Scientist: The target is a Pseudomonas response regulator, or possibly one domain of it, and the site combines helices with neighbouring loops.

The target sequence is MNDLFYPTVLVAEDDPALRALAAAALEDLGIQVRTAGSADEAYVLLKAERFSLLLTDVVMPGALDGWELSWLAHELDPAMALIVTSGYHDRLNDKLPPGAMFLPKPWTLDALYALVGGSEQASA

The starting minibinder is VRDEDLSVEERLERLRRMAILFFRAAQRFNREGEEYLRRGGGEEDERRAERAFLKGRQANILRENIVRRRAARILQ

In silico complex, binder last:
């Protein structure tokens, strides 16, 4: 049984199929997952609950985008880990909040696990 | 009692259903990409096709991971 670096994760993804797939993959690792279909919904959840990690897509429709969400999340809880995912044509030069991690699409579970594991002992 | 206390049978069935959902999602995204290419609308439709195919690749990579994890649990 691996100790979880990030036992509670919020996934912000606007595509309902990808959102469900990401949640299922993380839940299979034993992580408690909440999902949001927009950055606006994710921000409401971040204000109402505590999470160890936010995994957010850069490009999402709505009043907020994923870049804005990442900075708001950092302001709410600087100790929460942040992974920002992007596709082929996304803005890659924008500054991320301090300590944020970047995960280019398409990502594998191995790549995600390398980021969420944090240390060699966490990945045993 | 927590969700991780589900029976082995319940966990395997959940993984099977998820693999089916991942498979269907990948096929849907790939058909979406092919539809954009069939329209012949130039660079914009090509970009939309590329984004759809990327989603299909993402779904299939995750599906393969779940299938492998399910198979490993059956052998245990």
């Amino acid at each position: 049984m691996n100790d979880l670096f990030y036992p509670t994760v919020l996934v912000a993804e606007d595509d309902p199929a990808l959102r469900a797939l990401a949640a299922a993959a993380l839940e299979d690792l034993g992580i408690q997952v909440r999902t949001a279909g927009s950055a606006d919904e994710a921000y409401v959840l971040l204000k109402a609950e505590r999470f160890s990690l936010l995994l957010t897509d850069v490009v999402m429709p709505g009043a907020l985008d994923g870049w804005e969400l990442s900075w708001l999340a950092h302001e709410l809880d600087p100790a929460m880990a942040l992974i920002v995912t992007s596709g082929y044509h996304d803005r890659l030069n924008d500054k991320l909040p301090p300590g944020a991690m970047f995960l280019p699409k398409p990502w594998t579970l191995d790549a995600l696990y390398a980021l969420v594991g944090g240390s060699e002992q966490a990945s045993a | 009692v927590r969700d991780e206390d589900l029976s082995v049978e319940e966990r395997l069935e959940r993984l099977r259903r998820m693999a089916i959902l991942f498979f269907r999602a990948a096929q849907r995204f790939n058909r979406e990409g092919e539809e954009y290419l069939r329209r012949g609308g130039g660079e914009e439709d090509e970009r939309r096709a590329e984004r759809a195919f990327l989603k299909g690749r993402q779904a299939n990579i995750l599906r393969e991971n779940i299938v492998r994890r399910r198979a490993a649990r059956i052998l245990q």

How do they meet?

Colleague: The structures and binding verdicts here are all computed predictions, with nothing measured. From the binder's first helix, Met18, Phe22 and Phe29 lie along the target between Asp15 and Ala24. Its second helix covers target Leu18, Leu21 and the stretch from Lys105 to Leu109, and forms salt bridges to target Asp15 and Asp28. Every swap is made in the binder and judged against the reference, meaning the best design so far.

Scientist: What would you expect glutamine 58 to alanine, with alanine 59 to tyrosine, to do to binding?

Colleague: Weaken it, the predictions say. Binder Gln58 rests against target Leu18, Pro106 and Trp107 and hydrogen bonds to the Trp107 backbone. An alanine side chain cannot make that bond, while tyrosine may crowd a spot where binder Ala59 only grazes target Leu21. The variant has no reliable placement, and either swap could be responsible.

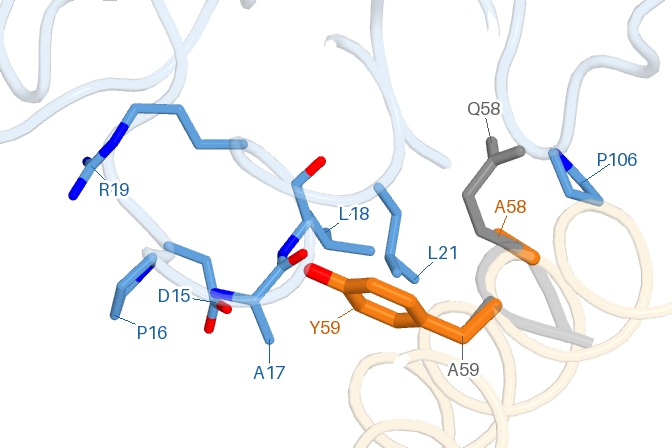
Glutamine 58 to alanine and alanine 59 to tyrosine are overlaid on the earlier pose, with old side chains gray, new ones orange, and target residues including Leu18, Leu21 and Pro106 blue. Dashes in these pictures mark polar contacts in a single prediction; the description keeps to bonds found in a majority of the models.

Scientist: Would arginine 51 to phenylalanine plus leucine 62 to glutamine give me a better binder?

Colleague: No, a worse one is predicted. Binder Arg51 has no steady partner, but Leu62 sits against target Leu21 and Trp107. A polar amide probably suits that greasy patch poorly, though the swaps come together and the new arrangement is uncertain.

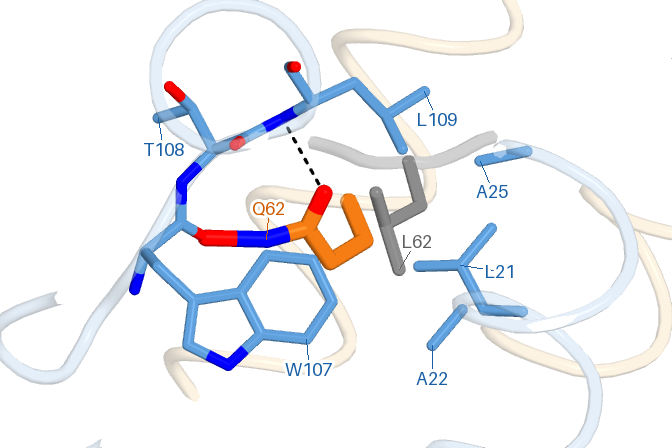
Leucine 62 to glutamine is shown by target Leu21, Trp107 and Leu109.

Scientist: Is leucine 62 to isoleucine alone a help, a hindrance or neither?

Colleague: A predicted hindrance, and the model no longer places the binder with confidence. Isoleucine is also hydrophobic, but it branches closer to the backbone. I infer that the fit against target Leu21 and Trp107 depends on shape as well.

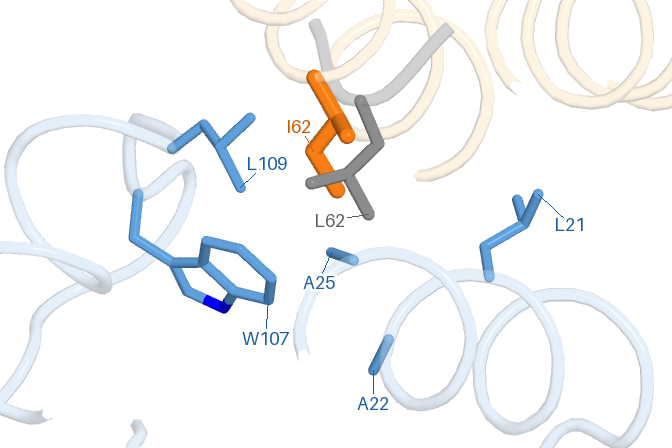
Leucine 62 to isoleucine is shown by target Leu21, Ala25 and Trp107.

Scientist: What follows from glutamate 50 to alanine with glutamine 58 to lysine?

Colleague: Computed binding becomes weaker. Binder Glu50 only brushes target His89, so I suspect position 58, where lysine puts a charge beside target Leu18 and Pro106 and removes the amide that bonds to Trp107. There is no dependable structure to confirm that.

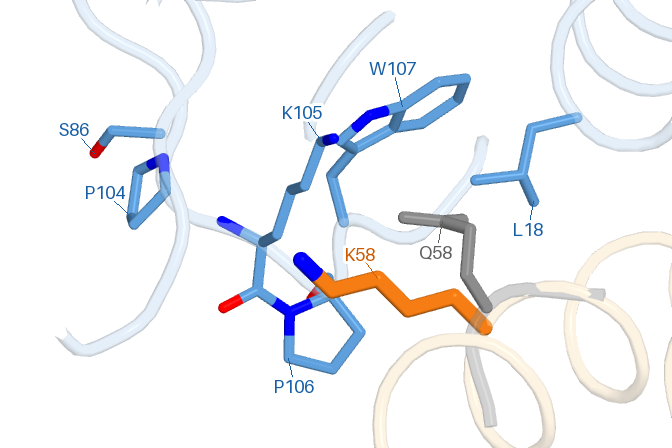
Glutamine 58 to lysine is overlaid on the earlier pose near target Leu18, Lys105, Pro106 and Trp107.

Scientist: What should glutamate 50 to arginine and glutamine 58 to asparagine do to binding strength?

Colleague: I expect them to weaken it. Asparagine keeps the amide but is one carbon shorter, so it may not reach the backbone of target Trp107. The binding mode is unresolved, and the charge reversal at binder position 50 could contribute too.

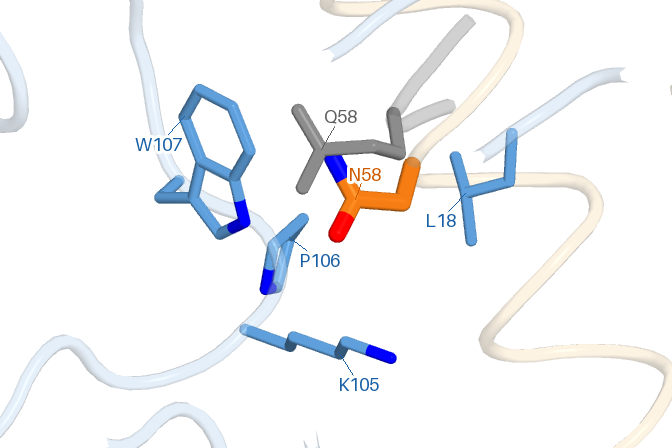
Glutamine 58 to asparagine appears with target Leu18, Pro106 and Trp107.

Scientist: Would I get a better binder from leucine 15 to valine with glutamine 58 to threonine?

Colleague: No, a worse one in the model, with no settled position on the target. Binder Leu15 makes only glancing contact with target Asp28. Threonine is probably too short to do the work of binder Gln58, and both new residues branch near the backbone, which helices tend to disfavor.

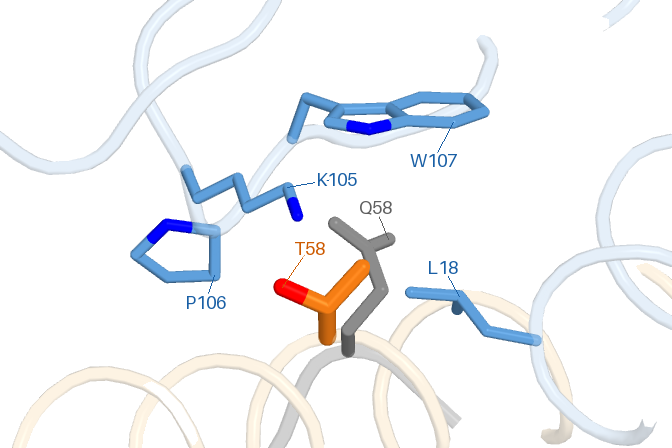
Glutamine 58 to threonine appears with target Leu18, Pro106 and Trp107.

Scientist: What is your verdict on arginine 24 to glutamate with asparagine 65 to glutamine: help or hindrance?

Colleague: Neither, really. Predicted binding is about the same, so the starting design remains the reference. Binder position 24 has no lasting target contact either way. Binder Gln65 keeps the packing against target Leu109 and adds hydrogen bonds to its backbone and to target Asp110. The contacts don't explain why these bring no net gain.

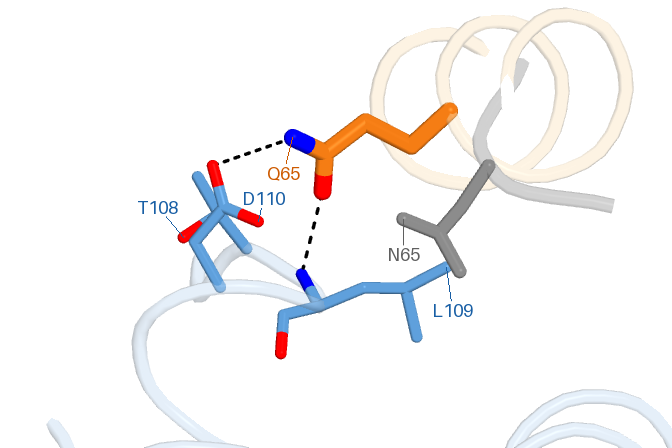
Asparagine 65 to glutamine is drawn beside target Thr108, Leu109 and Asp110.

Scientist: What consequence does leucine 54 to tyrosine have, together with glutamine 58 to methionine?

Colleague: Modelled binding weakens, and the new contacts cannot be assigned. Methionine has roughly glutamine's reach but no amide for the target's Trp107 backbone. Tyrosine may also be too bulky where binder Leu54 meets target Lys105 and Pro106.

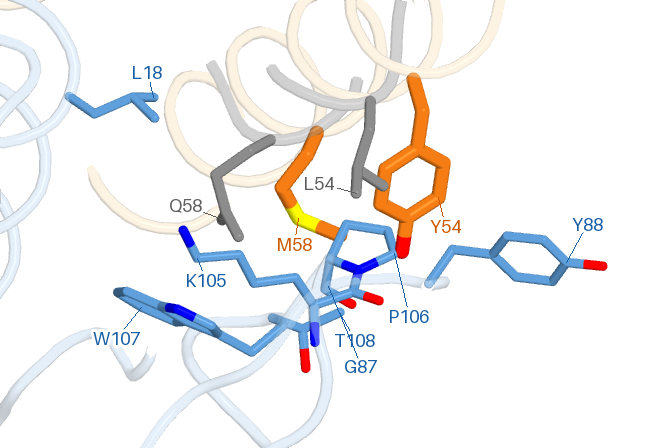
Glutamine 58 to methionine and leucine 54 to tyrosine are overlaid on the earlier pose near target Lys105, Pro106 and Trp107.

Scientist: What would you expect from glutamate 50 to valine and glutamine 58 to tyrosine?

Colleague: Weaker binding is predicted, with no trustworthy docking. A rigid ring may not fit where glutamine tucks between target Leu18, Pro106 and Trp107. Each replacement of binder Gln58 comes with another swap, but their shared outcome suggests that its length and amide both matter.

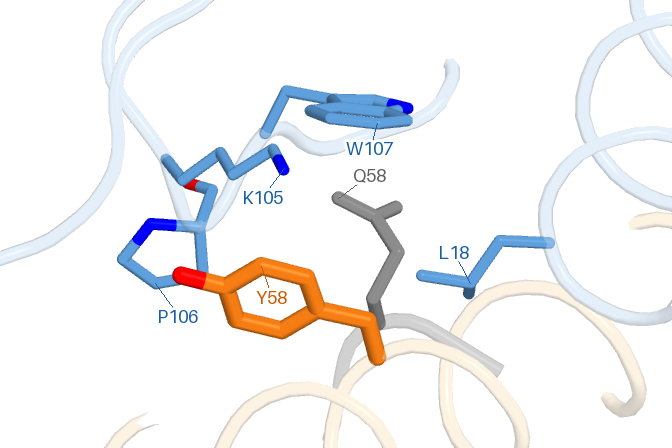
Glutamine 58 to tyrosine is drawn with target Leu18, Pro106 and Trp107.

Scientist: Would ordering phenylalanine 22 to glutamine with arginine 73 to glutamate get me a better binder?

Colleague: Yes, a better one is predicted, and both swaps enter the reference. Binder Phe22 packs against target Leu21 and Ala24, whereas Gln22 keeps Leu21 and hydrogen bonds to the backbone of target Ala17. Binder position 73 loses its salt bridge to target Asp28.

The binder also shifts. Its Arg14 pairs with target Glu27 and Asp28 and its Met18 reaches target Leu21, while its Lys55 lets go of target Asp15 and some packing is lost. The new backbone bond is a plausible benefit, but neither swap can take sole credit.

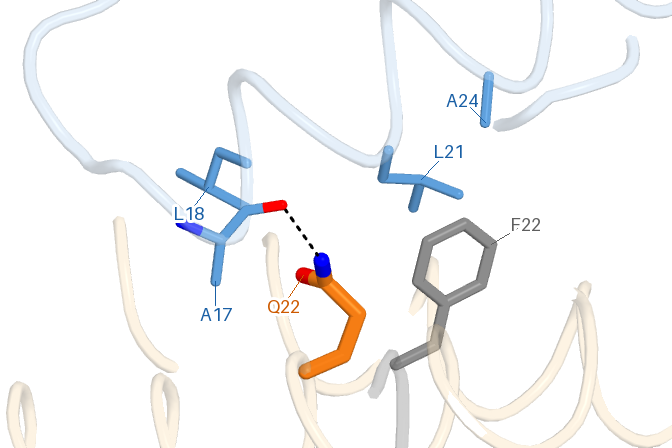
Phenylalanine 22 to glutamine is shown with target Ala17, Leu21 and Ala24.

Scientist: Do methionine 18 to phenylalanine and alanine 71 to arginine help, hinder or do neither?

Colleague: They help predicted binding, and both are carried forward. Binder Met18 touches target Ala20 and Leu21, and Phe18 extends that to Ala24. Small alanines leave a shallow surface that a broad ring can plausibly cover. Binder position 71 has no steady target contact before or after, and binder Arg14 loses its bridge to target Glu27.

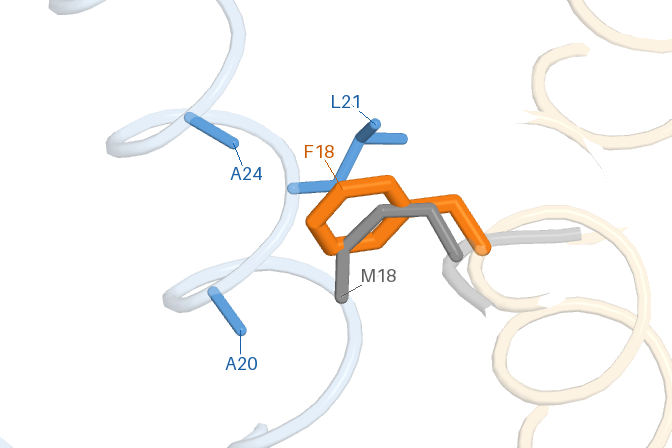
Methionine 18 to phenylalanine is shown with target Ala20, Leu21 and Ala24.

Scientist: What happens to binding with arginine 48 to alanine and glutamate 73 to arginine?

Colleague: It becomes stronger in the model, making this the reference. Binder position 48 has no regular partner in either form, the restored Arg73 merely skims target Ser123, and binder Arg51 leaves target Val59. These contacts don't account for the gain. Alanine may steady the helix, or removing a negative charge may suit the acidic region around target Asp28.

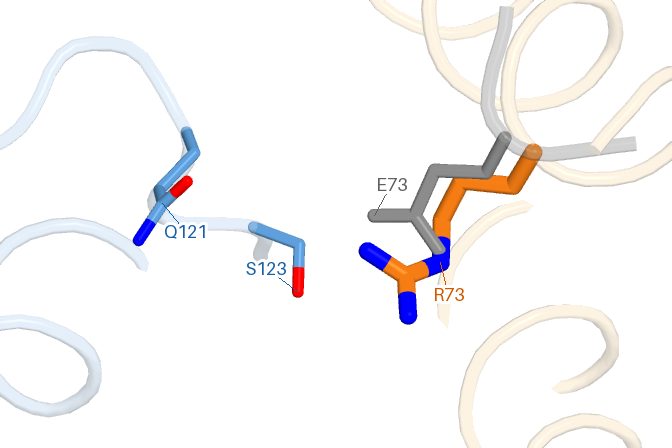
Glutamate 73 to arginine appears near target Gln121 and Ser123.

Scientist: What would aspartate 3 to glutamine with glutamine 22 to phenylalanine do to binding, if anything?

Colleague: Weaken it, by the prediction, so neither is kept. The first swap removes a like-charge encounter with target Asp28. Binder Phe22 packs against target Ala17, Leu18 and Leu21 but gives up the bond to the Ala17 backbone. Among other changes, binder Asn65 gains a hydrogen bond to target Asp110, while binder Arg28 and Phe29 lose target Asp15. This fits a preference for glutamine at position 22 without isolating it.

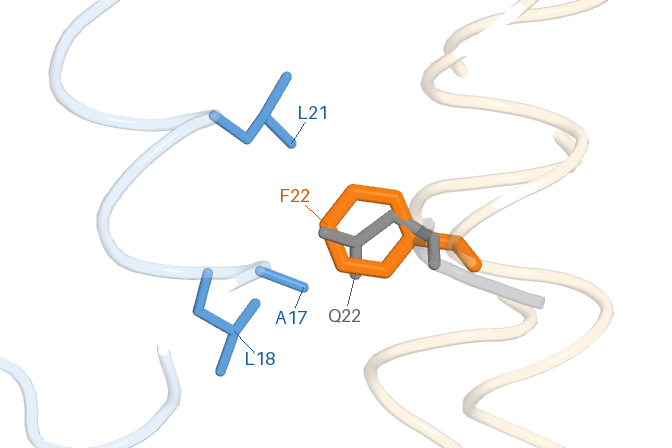
Glutamine 22 to phenylalanine appears near target Ala17, Leu18 and Leu21.

Scientist: Would phenylalanine 18 to methionine, by itself, improve on the binder I have now?

Colleague: No, it is predicted to be far worse. Binder Met18 holds target Leu21 but loses Ala20 and Ala24, and binder Arg14 trades its salt bridge with target Asp28 for contact with Ala24. This single swap shows that the ring matters in this reference, probably through its broader coverage.

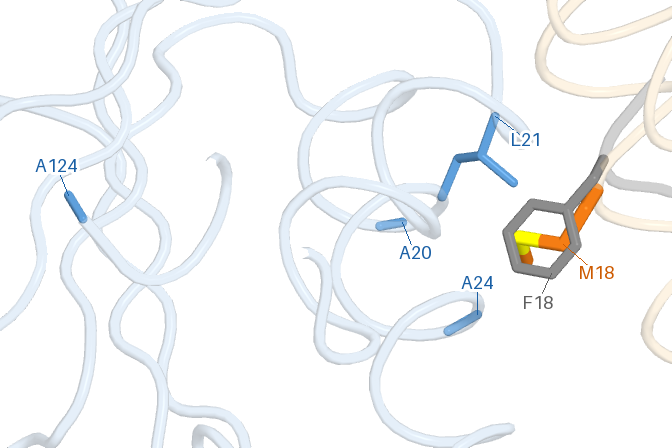
Phenylalanine 18 to methionine is drawn against target Ala20, Leu21 and Ala24.

Scientist: How do you judge the binder's own leucine 21 to phenylalanine: help, hindrance or neither?

Colleague: A hindrance to computed binding. Both side chains hardly reach target Ala17, so the larger ring adds no real packing, and the contacts leave the decline unexplained.

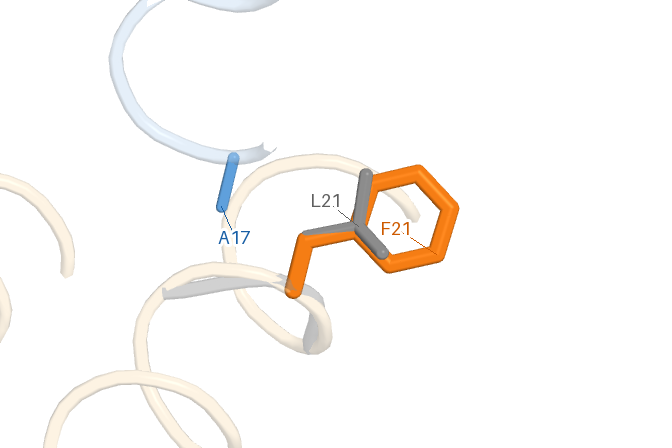
The binder's leucine 21 to phenylalanine swap is drawn near target Ala17.

Scientist: What effect does leucine 15 to phenylalanine have?

Colleague: Predicted binding becomes much weaker, and the reference stands. Binder Leu15 rests on target Ala124 in the reference, but Phe15 finds no stable partner and the binder moves. It picks up packing on target Val59, Leu18 and Pro106, yet its Arg14 loses target Asp28, its Gln22 loses the bond to target Ala17, and its Leu62 leaves target Thr108. Extra bulk at the edge seems to disturb more valuable contacts elsewhere.

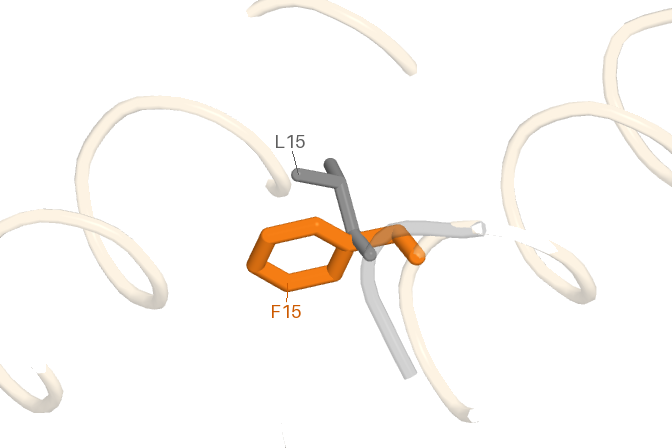
Leucine 15 to phenylalanine is shown with the old binder laid onto the new pose and no target residue close enough to draw.

Scientist: What do you expect isoleucine 66 to leucine to do to binding?

Colleague: Strengthen it, according to the model, so it joins the reference. Binder Ile66 reaches only target Leu21, while Leu66 contacts Leu21, Ala24, Ala25 and Leu109. Moving the branch outward apparently fills that hydrophobic patch better. The binder resettles, bringing its Phe29, Lys55 and Gln58 onto target Leu18. In exchange, its Arg14 loses target Asp28 and its Phe18 leaves target Ala20 and Ala24, so those contacts seem dispensable in this pose.

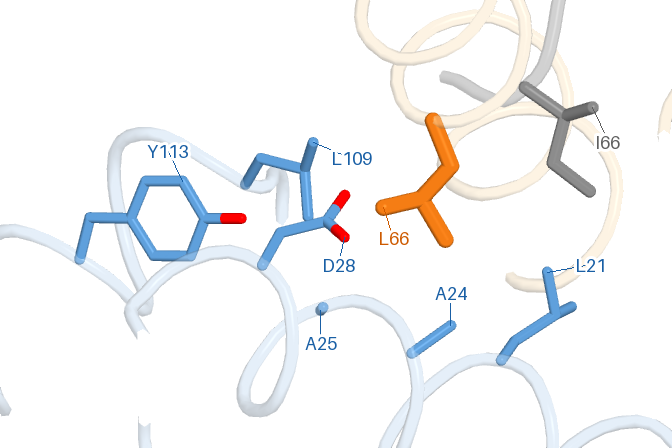
Isoleucine 66 to leucine is shown by target Leu21, Ala24, Ala25 and Leu109, with the old binder laid onto the new pose.

Scientist: Would asparagine 65 to glutamine on its own give me a better binder?

Colleague: Yes, the prediction is a better binder, and the swap is kept. Binder Asn65 simply leans on target Leu109, whereas Gln65 also touches Thr108 and hydrogen bonds to the Leu109 backbone, presumably thanks to its extra carbon. Binder Arg70 gains a bond to the backbone of target Ala24, while binder Arg69 leaves target Tyr113. The same swap makes no clear difference in the starting design alongside arginine 24 to glutamate, so either that partner offsets it or the surrounding interface matters.

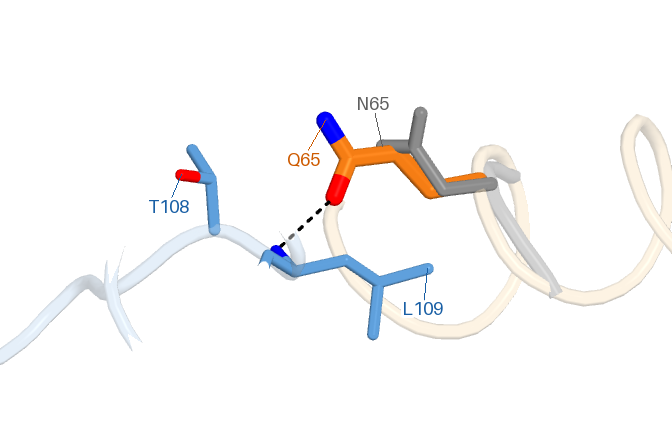
Asparagine 65 to glutamine is shown beside target Thr108 and Leu109.

Scientist: Could you give me your verdict on glutamine 22 to arginine with isoleucine 61 to leucine?

Colleague: A large hindrance to predicted binding. Binder Arg22 still touches target Leu21 but loses both the packing and the backbone bond at Ala17, and binder Arg70 loses its bond to target Ala24. Binder Leu61 meets target Pro106 and Thr108 just as isoleucine does. That points toward position 22, although a change of shape at 61 could also cost something.

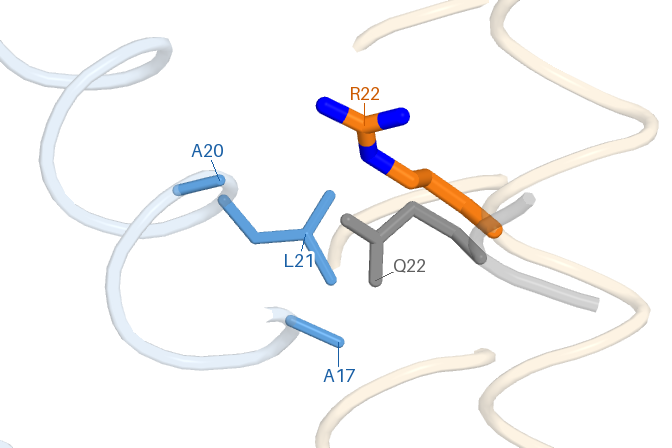
Glutamine 22 to arginine is shown beside target Ala17, Ala20 and Leu21.

Scientist: Which design comes out best overall?

Colleague: The current reference, whose modelled interface is confident and whose predicted binding is far better than the start's. It carries methionine 18 to phenylalanine, phenylalanine 22 to glutamine, arginine 48 to alanine, asparagine 65 to glutamine, isoleucine 66 to leucine and alanine 71 to arginine.

Its sequence is VRDEDLSVEERLERLRRFAILQFRAAQRFNREGEEYLRRGGGEEDERAAERAFLKGRQANILREQLVRRRRARILQ

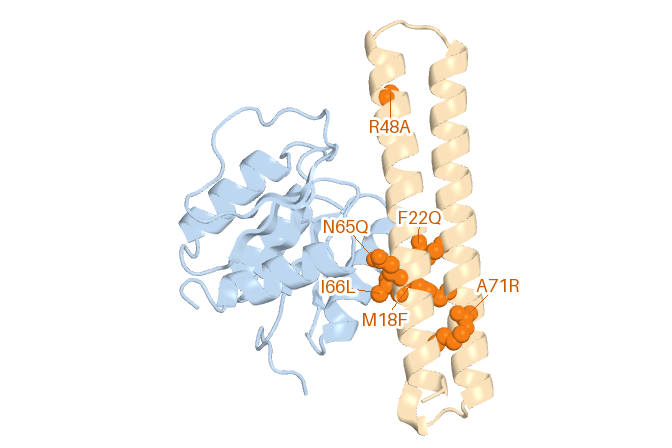
The whole final complex has the target in pale blue, the binder in pale orange, and side chains that differ from the start as orange spheres.

Scientist: So what does this target want from a binder?

Colleague: The predictions favor a closely fitted hydrophobic centre, with binder Phe18, Leu62 and Leu66 gathered around target Leu21 and both leucines reaching target Leu109. Binder Phe29 covers target Leu18, and binder Leu54 and Ile61 flank target Pro106.

Around that centre, they favor glutamines that reach the target's backbone: binder Gln22 to Ala17, Gln58 to Trp107 and Gln65 to Leu109. At the rim, binder Arg28 pairs with target Asp15, Arg51 with target Asp90, and Arg70 and Arg73 with target Asp28, though no design isolates the value of these bridges.

The predictions argue against replacing binder Gln58 or Gln22, using glutamine or isoleucine at 62, returning to methionine at 18, or putting phenylalanine at the binder's peripheral positions 15 and 21. At binder positions 62 and 66, they prefer leucine even to its isomer isoleucine, so choose by shape as well as by hydrophobicity.